Reading the interface of a minibinder against a MerR-type protein

The target was an HTH merR-type domain-containing protein from the Rhizobium/Agrobacterium group, possibly just one domain of it.

Target sequence: MRFDTSQILELAGISKEMLRHWKRALPPLFGRDGRSDRYSYADLVALCAIAQAVTRLTIPVSRFTDNAVWLFEEIERQLKPGGALLILCILPDRLTFLTERELLNVEAGSFIRLDVVVNRLNTRAFSEGEHPKEAQLDLPFRDAKIMGMRITQRS

Starting binder, a 68-residue minibinder: SAYEIALRYARRYIEEHGGDPDDLPDLAIMVYNQARLFGFTPEQREELARIEGDASGDLAELERILLA

This is the structural model for those sequences.
Amino acid sequence: MRFDTSQILELAGISKEMLRHWKRALPPLFGRDGRSDRYSYADLVALCAIAQAVTRLTIPVSRFTDNAVWLFEEIERQLKPGGALLILCILPDRLTFLTERELLNVEAGSFIRLDVVVNRLNTRAFSEGEHPKEAQLDLPFRDAKIMGMRITQRS
Amino acid sequence: SAYEIALRYARRYIEEHGGDPDDLPDLAIMVYNQARLFGFTPEQREELARIEGDASGDLAELERILLA
């Protein structure tokens, strides 16, 4: 299953203008034309994490440019078997993932809890609505026809 | 393992609904993370058992492995 641009904007809570800017600022998004692009679940989680940093913590997206490839790859690894959802720490000198115990040793910085990002994302994805919620996903539960039906029609 | 159970459930879901097999990895990852973060409500388990006879067994096993 792949998310389209409309779903990304709704679920990540970003504007079309912001996504266009990020496609020029974040190497993992380079070469996406925006019309036929599809995003994986891991891509969506990464975008949601960056959106929290940019929109709620007022961190410029440029802070992620040099580490974006690593960031997207690491988030994908954490979502997969054997991975644990860690805390993204935005420190004065680096971007890193820490455990809760390791975070206790951080003197200064900002953080984004990846498990909370995933929790919020899934809650929004399962909350059906009309506009603009037609881009949201249903998982295979009570209203779980979107994953199979929407994705089947696109392939 | 827990992921293998999620993958088995996702495969059956796609097969029963005529879904696109190319979406299997994303569906499996979403089910896996749903289970390990939230678990499944009784309503979700009941509905899923109605769709697939053994599906409720897979979901219960997944929760048992991932949630205390």
């Amino acid at each position: 299953m792949r998310f389209d641009t409309s779903q990304i904007l709704e679920l990540a809570g970003i504007s079309k203008e912001m996504l266009r800017h990020w496609k020029r600022a974040l190497p993992p998004l380079f070469g996406r034309d925006g019309r036929s692009d599809r995003y994986s679940y891991a891509d969506l989680v990464a975008l949601c994490a960056i959106a929290q940093a940019v929109t709620r913590l007022t961190i410029p997206v440029s802070r992620f440019t040099d580490n974006a490839v690593w960031l997207f790859e690491e988030i994908e690894r954490q979502l997969k078997p054997g991975g644990a959802l860690l805390i993204l720490c935005i420190l004065p000198d680096r971007l890193t993932f820490l455990t809760e115990r390791e975070l206790l040793n951080v003197e200064a910085g900002s953080f984004i809890r990846l498990d909370v990002v995933v929790n919020r994302l899934n809650t929004r994805a399962f909350s059906e609505g009309e506009h603009p919620k037609e881009a949201q996903l249903d998982l295979p539960f009570r209203d779980a026809k979107i994953m199979g039906m929407r994705i089947t029609q696109r392939s | 393992s827990a992921y293998e159970i999620a993958l088995r459930y996702a495969r059956r879901y796609i097969e029963e609904h005529g879904g696109d097999p190319d979406d299997l990895p994303d569906l499996a990852i979403m089910v896996y993370n749903q289970a390990r973060l939230f678990g499944f409500t009784p309503e979700q388990r009941e509905e899923l058992a109605r769709i697939e006879g053994d599906a409720s067994g897979d979901l219960a096993e997944l929760e048992r492995i991932l949630l205390a």

The starting design met the target mainly through its second helix. Binder Asp23 and Asp26 lay against target Met1, while binder Ile29 and Met30 packed on target Tyr41. Further along, binder Asn33 and Arg36 hydrogen-bonded to the target backbone around Leu79, and binder Leu37 and Phe38 reached target Leu85, Val118 and Asn119. From the first helix, Tyr3 and Tyr13 touched target Pro81 and Pro140, respectively.

All structures and binding outcomes here were computed, not measured. Each candidate was made from, and compared with, the best design up to that point, called the working design.

1. Tyr9Ile + Asp23Val left predicted binding essentially unchanged. Neither residue at binder position 9 made steady target contact. Val23 gave up the aspartate's hydrogen bonds to target Met1 and rested on target Arg2 as the binder shifted. New contacts with target Val118 and Phe126 may have offset the loss. The starting design was kept.

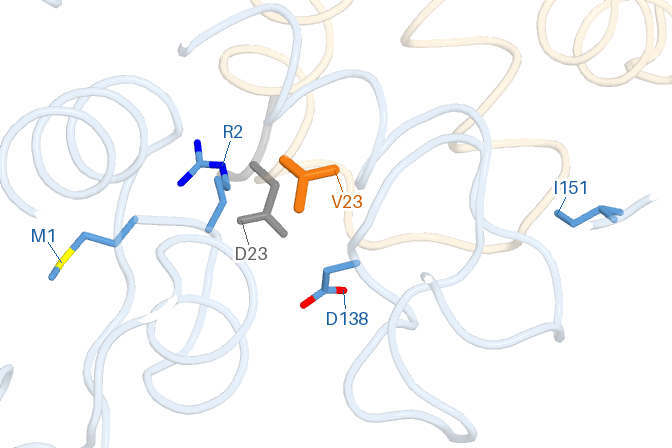
Asp23Val near target Met1 and Arg2, with the old side chain gray, the new one orange and target residues blue. Each close-up shows one of several predicted models, with close polar atoms joined by dashes; the description keeps to bonds found in a majority of the models.

2. Tyr9Phe + Asp23Glu + Gln34Phe brought a predicted loss and was set aside. Of the original residues, only Asp23 had been well engaged, at target Met1, while Gln34 had grazed target Asn122. The candidate could not be placed confidently, so its contacts offered no explanation.

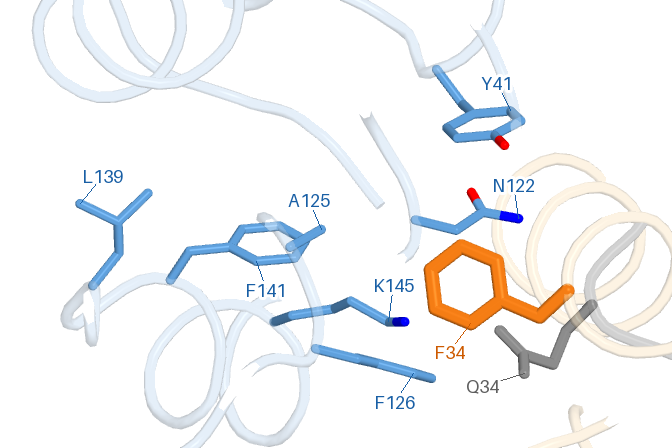
Gln34Phe with target Asn122, Ala125, Phe126 and Leu139.

3. With Asn33Lys + Arg36Lys + Leu37Phe, predicted binding was greatly reduced, and no reliable pose emerged. Asn33 and Arg36 had hydrogen-bonded to the backbone of target Gln78, Leu79 and Gly83 between them, and Leu37 had packed on target Leu85 and Val118. Lysine may not reproduce that bonding geometry, and phenylalanine may crowd the site, but the effects could not be separated.

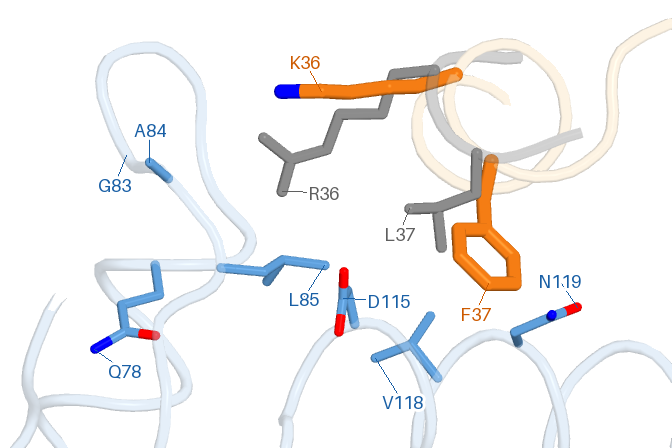
Arg36Lys and Leu37Phe, overlaid on the earlier pose, with target Gln78, Gly83, Leu85 and Val118.

4. Tyr13Arg + Tyr32Gln + Gln34Met produced a large predicted loss. The two tyrosines had lain against target Pro140 and Pro81, respectively. Aromatic rings pack well on proline, and flexible polar replacements plausibly served less well, although the lack of a dependable pose left this uncertain.

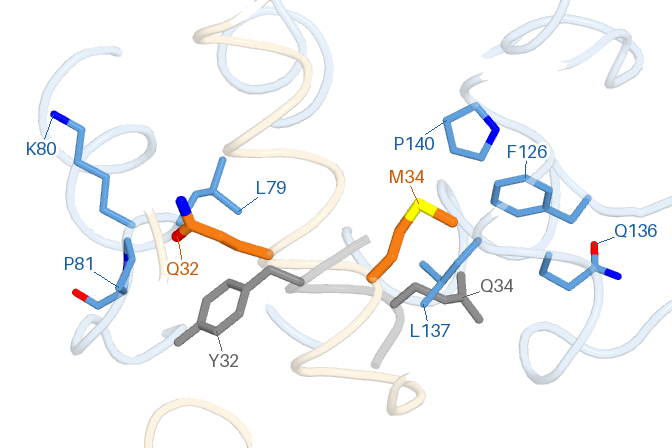
Gln34Met and Tyr32Gln with target Pro81, Phe126 and Leu137.

5. Asp23Glu + Glu52Leu gave a large predicted gain and became the working design. Glu23 kept the backbone-to-backbone hydrogen bond and packing with target Met1, while position 52, in the third helix, made no steady target contact in either form. The binder shifted: its Ile5 and Ala6 reached target Phe126, and its Arg8 formed a salt bridge with target Glu130, though some contacts with target Phe3, Pro81 and Leu85 lapsed. This recruitment of the first helix may explain the gain, but neither mutation could be credited alone.

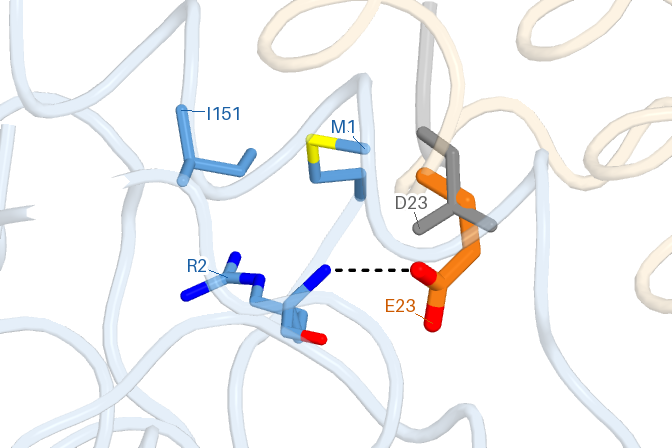
Asp23Glu beside target Met1 and Arg2.

6. Glu23Gln made no appreciable difference to predicted binding and was not adopted. Glutamine retained the backbone hydrogen bond to target Met1 but no longer packed against it, and binder Asp26 gained a salt bridge with target Arg2. A negative charge at position 23 therefore seemed dispensable.

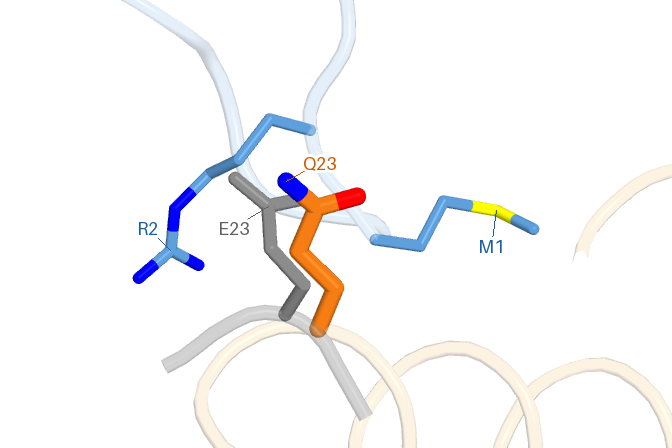
Glu23Gln beside target Met1 and Arg2.

7. Glu23Ala + Met30Lys sharply reduced predicted binding, leaving no trustworthy pose. Met30 had nestled among target Met1, Tyr41 and Phe126, where a charged lysine would be costly to bury. That was the likelier cause, since position 23 had accepted other residues, but alanine's part was not tested separately.

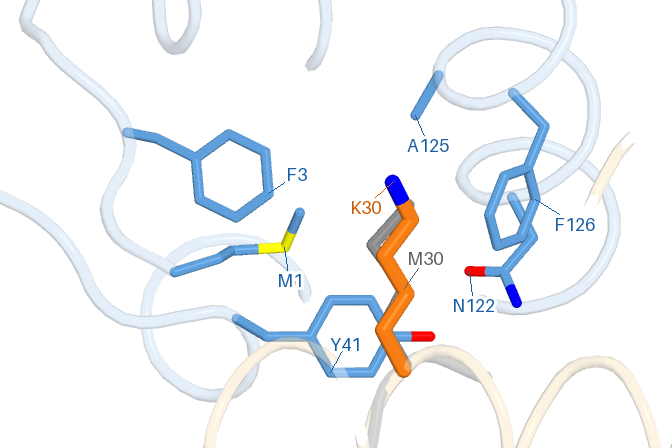
Met30Lys, overlaid on the earlier pose, with target Met1, Phe3, Tyr41 and Phe126.

8. Asp26Glu + Asn33Asp led to a large predicted loss, with the binder's placement uncertain. Asp26 had sat against target Met1, Ser40 and Tyr41, and Asn33 had hydrogen-bonded to the backbone of target Leu79 and packed on Val118. Aspartate lacks asparagine's donor group, so it could have broken that bond while putting a charge beside nonpolar residues.

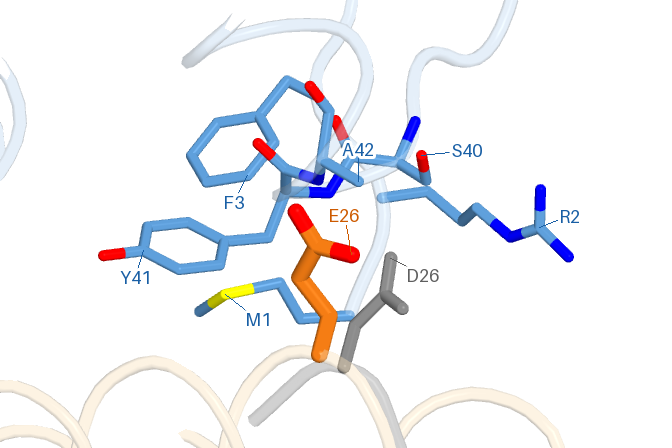
Asp26Glu, overlaid on the earlier pose, with target Met1, Ser40 and Tyr41.

9. For Asp26Val + Tyr32Gly + Phe38His, predicted binding was reduced. Val26 still touched target Met1 and Tyr41 but lost the hydrogen bond to the Tyr41 backbone. Gly32 abandoned target Pro81, and His38 traded packing on target Asn119 for a hydrogen bond. Binder Ile29 also came away from target Leu79 and Lys80. The new polar contacts apparently did not make up for these losses.

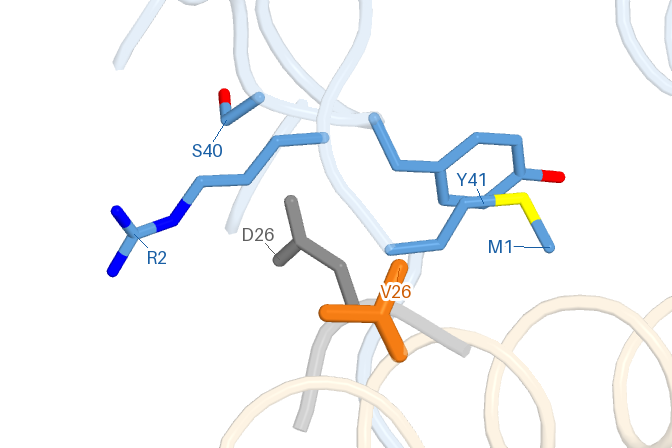
Asp26Val with target Met1, Ser40 and Tyr41.

10. Tyr13Leu alone caused a large predicted loss. Leucine packed on target Met1, as the tyrosine had in the working design, but the binder moved. Its Arg8 lost the salt bridge to target Glu130, its Leu27 left target Met1, and its Met30 lost a backbone hydrogen bond to target Asn122. The larger ring probably helped hold the binder in position.

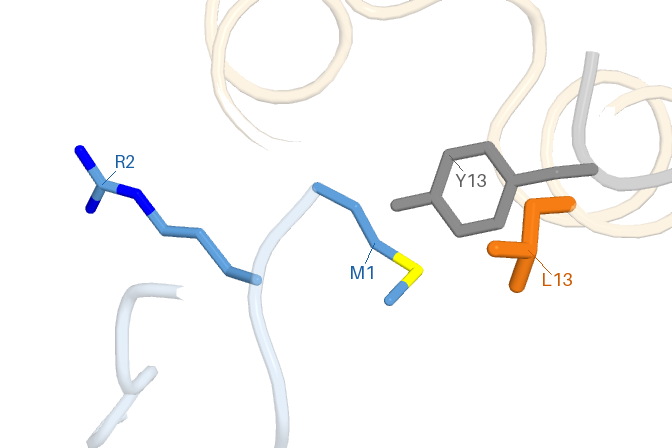
Tyr13Leu near target Met1 and Arg2.

11. After Tyr32Phe, predicted binding was about the same, and the working design stood. Both rings packed on target Pro81, suggesting that the hydroxyl contributed little.

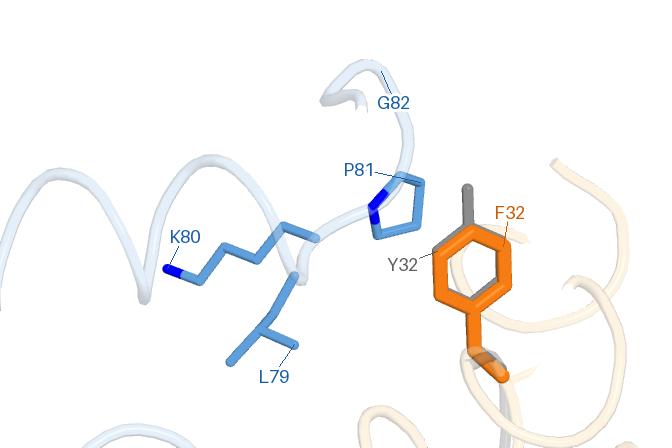
Tyr32Phe with target Lys80, Pro81 and Gly82.

12. Arg12Asp + Asp22Leu + Leu27Tyr resulted in a large predicted loss. Positions 12 and 22 gave up only glancing contacts, but Leu27 had packed on target Met1, which Tyr27 merely brushed. Binder Tyr9 and Met30 also lost Met1, and binder Ala6 lost target Phe126. The bulky tyrosine may have disturbed this nonpolar cluster, while Asp12 may have been unwelcome near the target's acidic loop around Glu130.

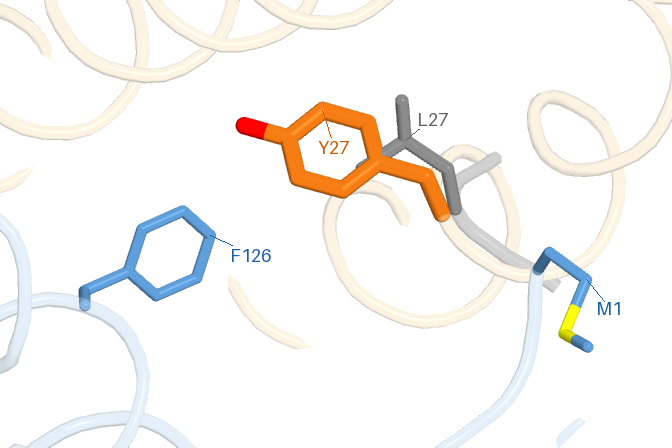
Leu27Tyr with target Met1 and Phe126.

13. Leu24Met improved predicted binding and was carried forward into a new working design. Leucine had only skimmed target Met1, and methionine made no steady target contact, so the contacts did not explain the gain.

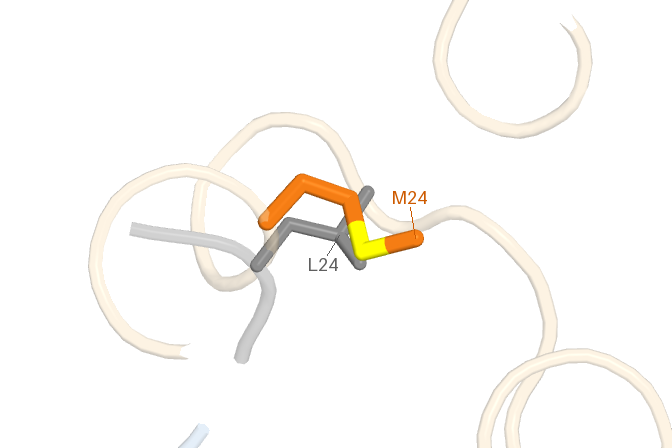
Leu24Met, with no target residue close enough to be drawn.

14. Tyr9Phe + Val31Ile + Gln34Phe yielded a predicted gain, and all three joined the working design. Phe9 added target Ala125 to its Met1 and Phe126 contacts, and Ile31 just reached Phe126. Phe34 exchanged a hydrogen bond to target Asn122 for packing across Asn122, Thr123, Phe126 and Leu137. Binder Arg12 gained hydrogen bonds to the backbone of target Phe126 and Glu128, plus a salt bridge with Glu130. Fuller coverage around Phe126 plausibly helped. Both phenylalanines had appeared in candidate 2's predicted loss, so their value seemed to depend on the rest of the binder.

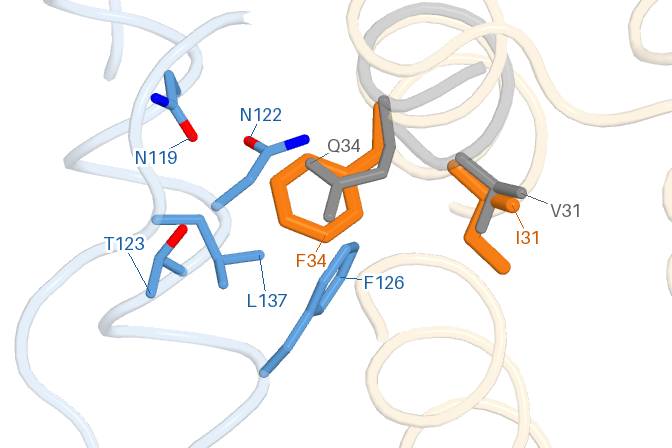
Gln34Phe and Val31Ile with target Asn122, Thr123, Phe126 and Leu137.

15. Asp26Glu on its own left predicted binding unchanged and was not retained. Glutamate preserved the hydrogen bond to the backbone of target Tyr41 and added packing on Ser40 and Tyr41. This tolerance pointed toward Asn33Asp as the trouble in candidate 8, although the surrounding sequence had since changed.

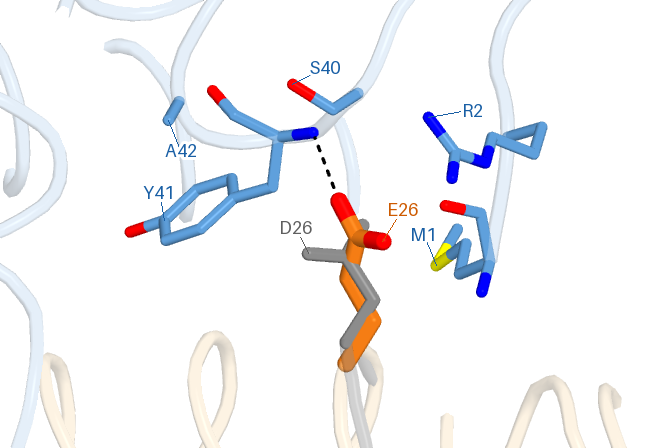
Asp26Glu with target Arg2, Ser40 and Tyr41.

16. Ala6Glu + Phe9Leu showed a large predicted loss and could not be placed reliably. Ala6 had lain at the edge of target Phe126, and Phe9 had spanned target Met1, Ala125 and Phe126. A charge beside this patch, a smaller side chain within it, or both could have been responsible.

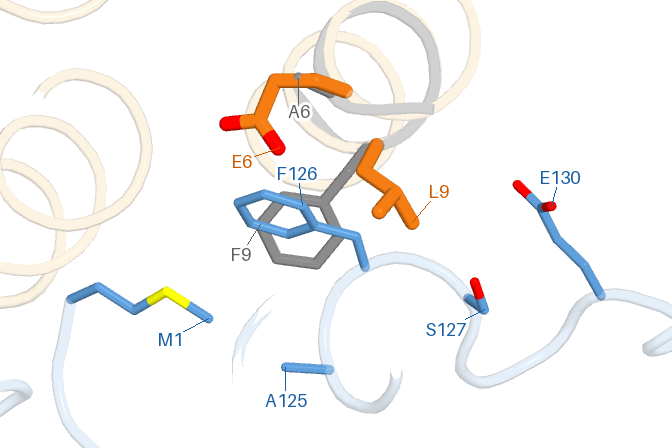
Phe9Leu and Ala6Glu, overlaid on the earlier pose, with target Met1, Ala125, Phe126 and Glu130.

The best design overall was candidate 14, carrying Tyr9Phe + Asp23Glu + Leu24Met + Val31Ile + Gln34Phe + Glu52Leu. Its interface was confidently modelled, and its predicted binding was greatly improved over the start.

Final sequence: SAYEIALRFARRYIEEHGGDPDEMPDLAIMIYNFARLFGFTPEQREELARILGDASGDLAELERILLA

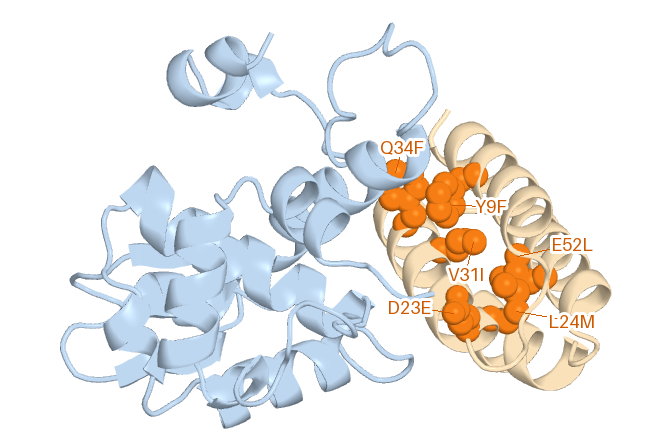
The whole final complex, with the target pale blue, the binder pale orange and side chains that differ from the start as orange spheres.

The predictions favored a binder that covered target Met1, Tyr41 and Phe126 with nonpolar side chains from two helices. Binder Met30 sat at the center, supported by Leu27 and aromatic rings at positions 9, 13 and 34, with Phe9 and Phe34 favored only in the later background. Binder Leu37 and Phe38 extended this surface toward target Leu85, Val118 and Leu139, and either tyrosine or phenylalanine at position 32 suited target Pro81.

Around that core, the predictions favored polar groups that could meet the target's backbone: aspartate or glutamate at binder position 26 for target Tyr41, Asn33 for target Leu79, and Arg36 for target Gln78 and Gly83. Binder Arg8 and Arg12 complemented target Glu130, while position 23 tolerated several side chains.

The clearest change to avoid was replacing binder Tyr13 with leucine. On the weaker evidence of combined mutations, the predictions also disfavored charges at binder positions 6, 30 and 33, an acid at 12, bulkier rings at 27 and 37, and removing the ring at 32 or, once it had engaged the target, at 9.